User: What is the target?

Reply: It is a DUF306 domain-containing protein from Croceibacter, possibly just one domain of it.

User: Where does a 77-residue minibinder sit on it? Here are the sequences.

Target: MKAILKISLILTIFCLYSCAETQQVLETTGRVQLDGTYTITTLNGDSVNGMTINFSGITKRVSGNGGCNQYFADYTLNNLTLSIGDIGATKKACPNLDNETELFEALANVGSYNSVGKSLTLYSKDNNDVLIEATEN

Starting binder: SKEEELEELIEEIIKNLIIAKILEEILDKTVEEKKKESSPGRRELLEELKSLIKTLIRKIAMKIILFLIAVFEIEND

The predicted pose of the binder on its target:
Amino acid sequence: MKAILKISLILTIFCLYSCAETQQVLETTGRVQLDGTYTITTLNGDSVNGMTINFSGITKRVSGNGGCNQYFADYTLNNLTLSIGDIGATKKACPNLDNETELFEALANVGSYNSVGKSLTLYSKDNNDVLIEATEN
Amino acid sequence: SKEEELEELIEEIIKNLIIAKILEEILDKTVEEKKKESSPGRRELLEELKSLIKTLIRKIAMKIILFLIAVFEIEND
């Protein structure tokens, strides 16, 4: 009885520390898994060219080329949920801005990811549909 | 009750074993695979992740030992 009480107290203390460290491991794992430079191969199920995405695990920023303009945003990871913040971009006039707008709308709707080997897939936060498929360079 | 206490302890042991397995997979698949072609920034991030995982695995091992001691105490009561 007394030994069980001591063990319970010790376990309670360890649970408090382990919860914080578990969140830190999950966030840092996601930053490692995302970190890299990718060529986007599909956008909303359609093949695309000339689009890139770069995740920085250190700065927690995403950037790339949308086909014409350079873009950038911050991202956050919370319990395996990926969220991309407000997208800034250069404002060059180009013939095919509809694809670039579609990319920026897709990025704003990202809610999760999967990283296997050099393959990165980004999923919708609303319905888990595949928004973006990319390959690490 | 004694049976309820044992069931809770066994469930906690199983949960912690699963977490330890997941952490080992992260160490093997994420840390070791991403070390290849690593930039200085990625290497710094990988060392931080490795340190966090090792620390957490040590804490999980201690927690499992304490759960097993508690099970032994209940069965010998």

Reply: Mainly along the target's helical stretch from Ala3 to Val32, which is largely hydrophobic, and against loop residues Asp35, Gly57 and Ile58. The binder's second helix makes most of the contacts. All structures and binding effects here come from computation, not experiment. Each variant is compared with the reference, the best design so far.

User: Is the Leu23Tyr variant predicted to be a stronger binder?

Reply: No, weaker. Leu23, in the binder's first helix, only grazes target Val25, and with tyrosine the complex cannot be modelled reliably. The larger ring may fit poorly.

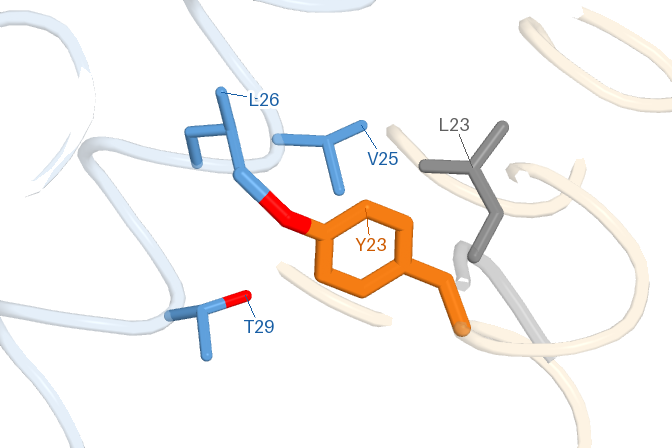
Leu23Tyr near target Val25, Leu26 and Thr29, with the old side chain gray, the new one orange and target residues blue. The close-ups each come from a single predicted structure, whose polar contacts are dashed; the text follows the consensus of the predictions, so the two can differ.

User: True or false: Leu49Arg weakens predicted binding.

Reply: True, greatly. Leu49, in the second helix, rests against target Thr28, Thr29 and Val32, and no dependable placement emerges with arginine. A charge probably suits this patch of methyl groups badly.

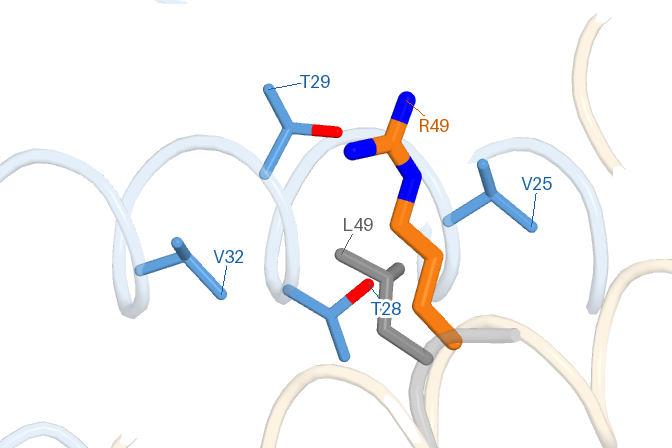
Leu49Arg beside target Val25, Thr28, Thr29 and Val32.

User: I'm tempted to drop Ala70Pro. Would I miss a better binder?

Reply: No, drop it; predicted binding declines. Ala70 touches target Ile7, whereas proline holds no contact. The binder moves, taking Met62 off target Phe14 and Leu66 off target Leu11. Proline lacks a backbone NH and probably distorts the helix.

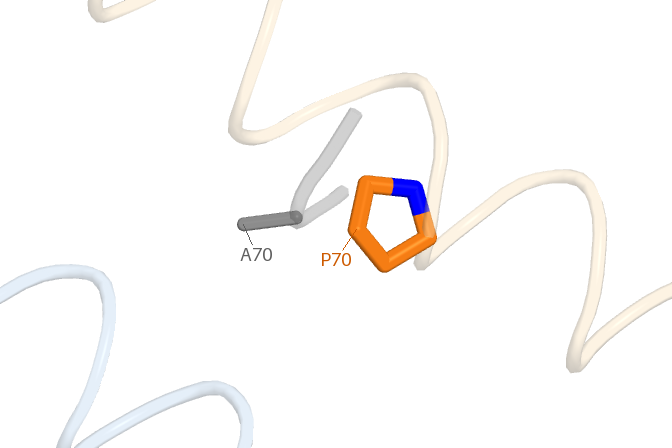
Ala70Pro, with the old binder laid onto the new pose.

User: Should I expect Ile26Gln, Arg42His and Glu48Ser together to leave binding intact, or change it?

Reply: Expect a change, much for the worse. In the reference, Ile26 brushes target Val25 and Thr29, and Glu48 has no lasting contact. Arg42 forms salt bridges with target Asp35 and Glu136 and hydrogen-bonds to Asp35's backbone. The variant's position is uncertain. Losing arginine's charge could matter, but no substitution is isolated.

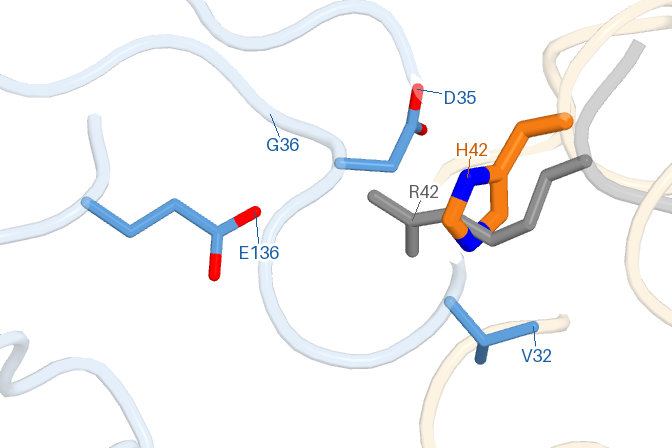
Arg42His near target Val32, Asp35 and Glu136.

User: Does Arg42Leu show enhanced predicted affinity over the reference?

Reply: No, diminished. Leucine lies against target Val32 and Asp35 but gives up the salt bridges and hydrogen bond. The binder shifts, and its Lys34, Met62 and Leu66 lose hydrophobic contacts. This acidic corner seems to prefer a positive partner.

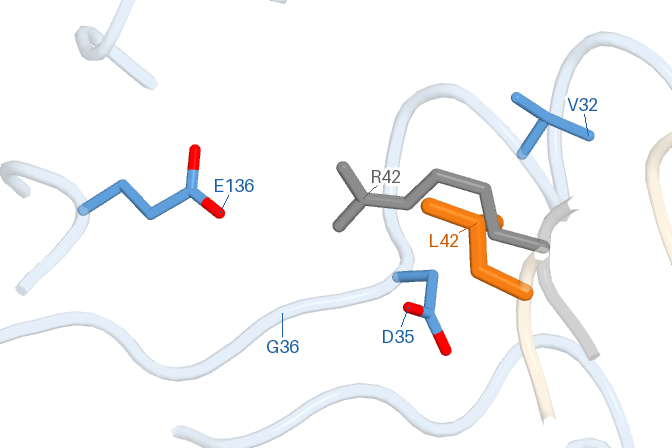
Arg42Leu near target Val32, Asp35 and Glu136.

User: Is Leu49Met a stronger binder in the predictions?

Reply: No, it's weaker. Methionine keeps target Thr28 and Thr29 but misses Val32, which also loses the binder's Thr30 and Lys34. Hydrophobicity alone apparently isn't enough here.

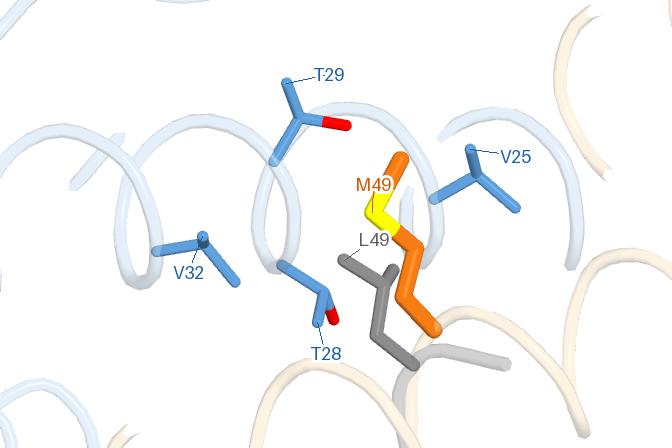
Leu49Met beside target Thr28, Thr29 and Val32.

User: True or false: combining Lys63Glu, Phe67Trp and Ile69Glu weakens predicted binding.

Reply: True. Glu63 leans on target Phe14, which lysine only skims, and Trp67 retains phenylalanine's contact with target Leu11. Glu69 loses isoleucine's faint touch on target Ile7, and the binder's Lys34, Met62 and Leu66 lose contacts too. New charges beside a hydrophobic surface may be costly, though the three effects cannot be separated.

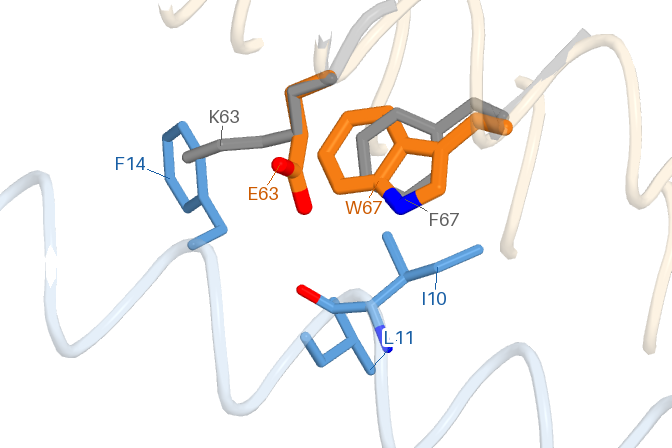
Lys63Glu and Phe67Trp near target Ile10, Leu11 and Phe14, with the old binder laid onto the new pose.

User: Would skipping Ile26Ala mean missing a better binder?

Reply: No, it is predicted to bind less well. Ile26 hardly reaches target Val25 and Thr29, yet alanine leaves the binder without a reliable placement. Perhaps isoleucine's bulk supports the binder's own fold.

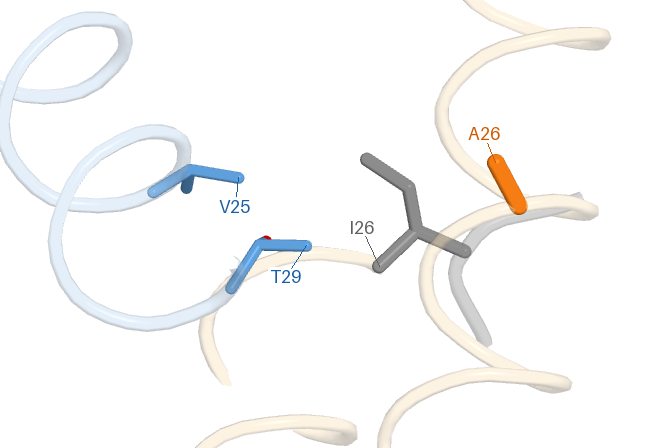
Ile26Ala near target Val25 and Thr29, with the variant laid onto the earlier design's pose.

User: Should I expect Leu49Gly to preserve binding, or change it?

Reply: Expect it to worsen sharply. Glycine removes the side chain covering target Thr28, Thr29 and Val32, and no trustworthy complex results. It probably leaves a gap and loosens the helix.

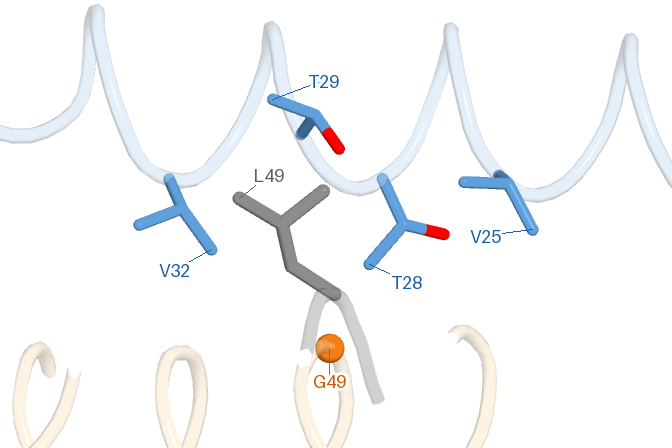
Leu49Gly beside target Thr28, Thr29 and Val32.

User: Does Leu66Gln enhance predicted affinity?

Reply: No, it lowers it. Leu66 nestles against target Leu11 and Phe14, while glutamine finds no stable partner. The binder shifts, and its Lys59 and Met62 stop resting on target Glu21 and Phe14. A polar amide may suit this greasy surface poorly.

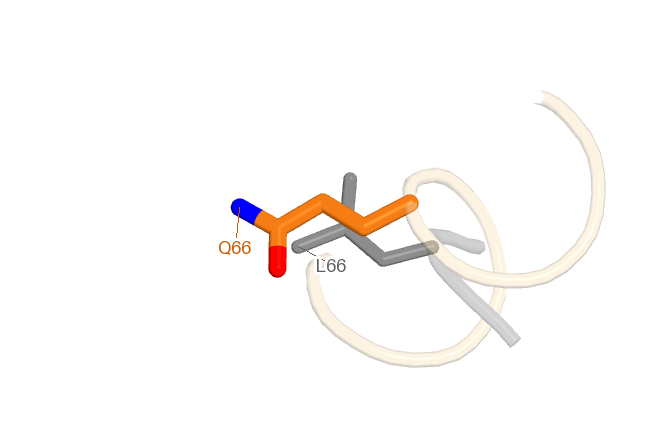
Leu66Gln, with the old binder laid onto the new pose.

User: Is Arg42Ser predicted to bind more strongly?

Reply: No, more weakly. Serine hydrogen-bonds to target Asp35 but cannot replace the salt bridges. As the binder moves, its Lys63 gains target Tyr17, while its Thr30, Lys34 and Met62 lose contacts. As with leucine, the missing charge is a likely cause.

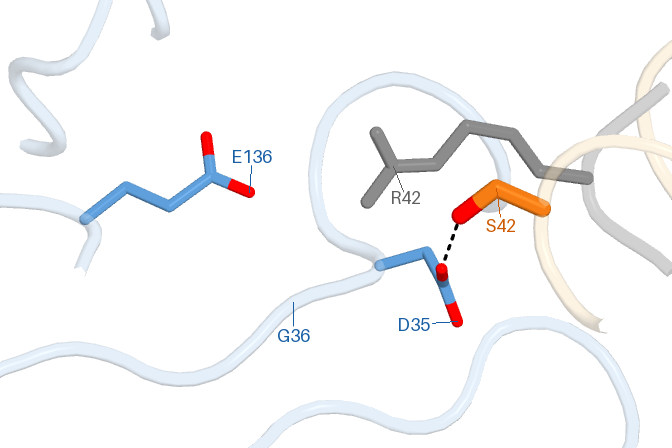
Arg42Ser near target Asp35 and Glu136.

User: True or false: Lys59Val makes a weaker binder in the predictions.

Reply: True. Lys59 lies along target Glu21 and forms a salt bridge with it; with valine, the docking is uncertain. Short, branched valine presumably lacks the reach, and it favors helices less.

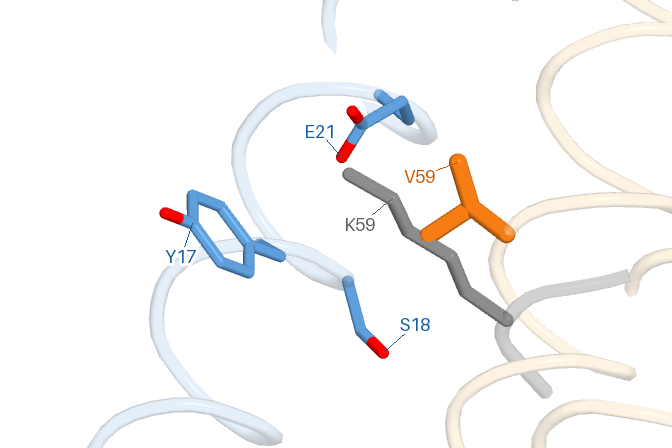
Lys59Val near target Tyr17, Ser18 and Glu21.

User: I'm tempted to drop Leu66Phe. Would I miss a better binder?

Reply: Yes, keep it; it is predicted to bind better and becomes the reference. Yet phenylalanine holds no consistent target contact, unlike leucine with Leu11 and Phe14. The binder repositions, and its Thr30, Lys34 and Met62 also lose contacts. These changes don't explain the gain.

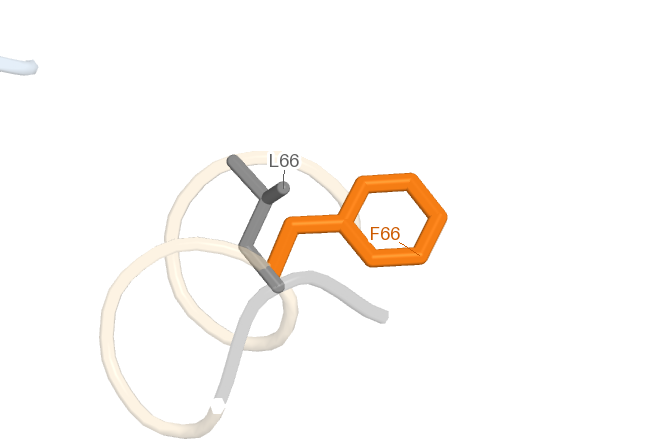
Leu66Phe, with the old binder laid onto the new pose.

User: Should I expect Leu49Ile, Lys63Glu and Glu75Met together to leave binding intact?

Reply: No, expect a large decline. In this reference, Leu49 meets target Val25 and Thr28, Lys63 meets target Tyr17, and Glu75 has no persistent partner. The variant cannot be placed with confidence. Isoleucine's branching or the charge reversal might be responsible, but neither is tested alone.

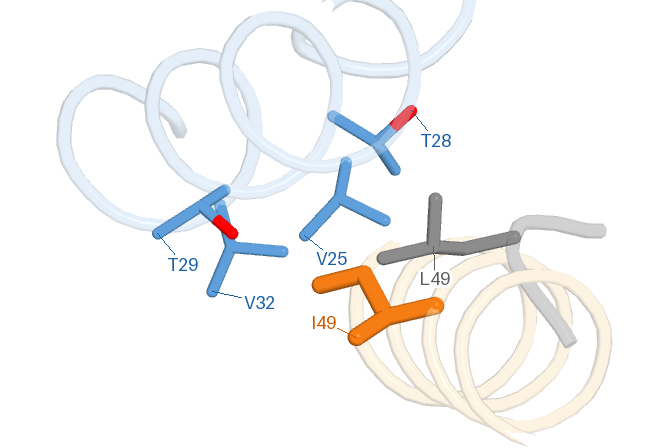
Leu49Ile beside target Val25, Thr28, Thr29 and Val32.

User: Does the variant with Leu49Tyr, Leu52Asn and Phe66Leu show enhanced predicted affinity?

Reply: Yes, enhanced, and it becomes the reference. Tyr49 covers target Thr28, Thr29 and Val32 and hydrogen-bonds to Thr29. Asn52 replaces leucine's contacts with target Gln24 and Thr28 with a hydrogen bond to Thr28. The restored Leu66 regains target Leu11 and Phe14.

The binder shifts, bringing Leu56 onto target Thr22 and Val25. Arg42 switches its backbone hydrogen bond from target Asp35 to Val32, and the salt bridges to target Glu136 and Glu21 disappear. Pairing with the threonine hydroxyls plausibly helps, but the credit belongs to the combination.

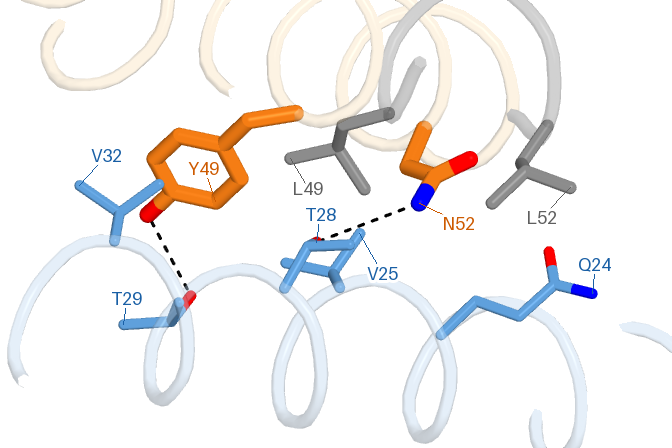
Leu49Tyr and Leu52Asn beside target Gln24, Val25, Thr28, Thr29 and Val32.

User: Is Lys63Gln predicted to be a stronger binder?

Reply: Yes, stronger, so it is carried forward. Lys63 only skims target Phe14 and Ser18, whereas glutamine settles against Phe14. The binder's Thr55 also gains target Glu21, and its Ala70 gains target Ile7. A neutral side chain may sit more comfortably beside the ring.

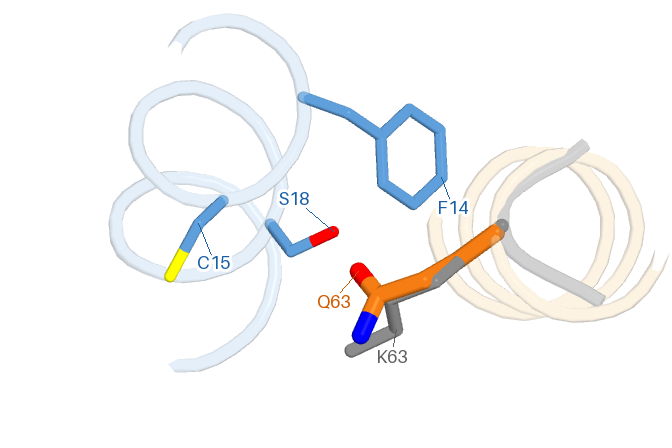
Lys63Gln near target Phe14, Cys15 and Ser18.

User: True or false: Ile74Val weakens predicted binding.

Reply: False; it barely shifts, and the reference stays. Neither side chain keeps hold of the target, so trimming a methyl group probably matters little, although the binder's Thr55 loses target Glu21.

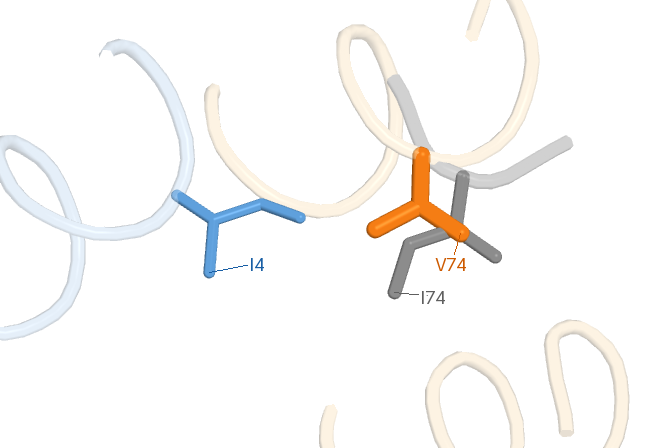
Ile74Val near target Ile4.

User: Which design is best overall?

Reply: The one carrying Leu49Tyr, Leu52Asn and Lys63Gln, with position 66 back at leucine. It is predicted to bind far better than the start, with a confidently modelled interface.

Final binder: SKEEELEELIEEIIKNLIIAKILEEILDKTVEEKKKESSPGRRELLEEYKSNIKTLIRKIAMQIILFLIAVFEIEND

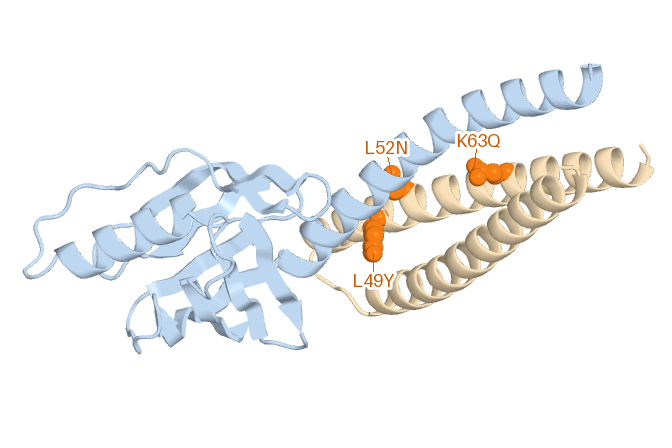
The final complex, with the target pale blue, the binder pale orange and side chains that differ from the start as orange spheres.

User: What does this target want from a binder?

Reply: The predictions favor a long helix with hydrophobic residues along one face: Leu45, Leu46, Ile53 and Leu56 against the target's Thr22 to Val32 stretch, then Met62, Leu66, Phe67 and Ala70 against its Ile7 to Phe14 stretch. Phenylalanine is also favored at 66 in one background, for unclear reasons.

They favor Tyr49 and Asn52 together, hydrogen-bonding to target Thr29 and Thr28, and neutral Gln63 against target Phe14. Positive Arg42 suits target Asp35, and long Lys59 suits target Glu21, even without its salt bridge.

They disfavor arginine, glycine or methionine at binder position 49, leucine or serine at 42, valine at 59, glutamine at 66 and proline at 70. Leu23 and Ile26 also seem worth keeping, despite how lightly they touch the target.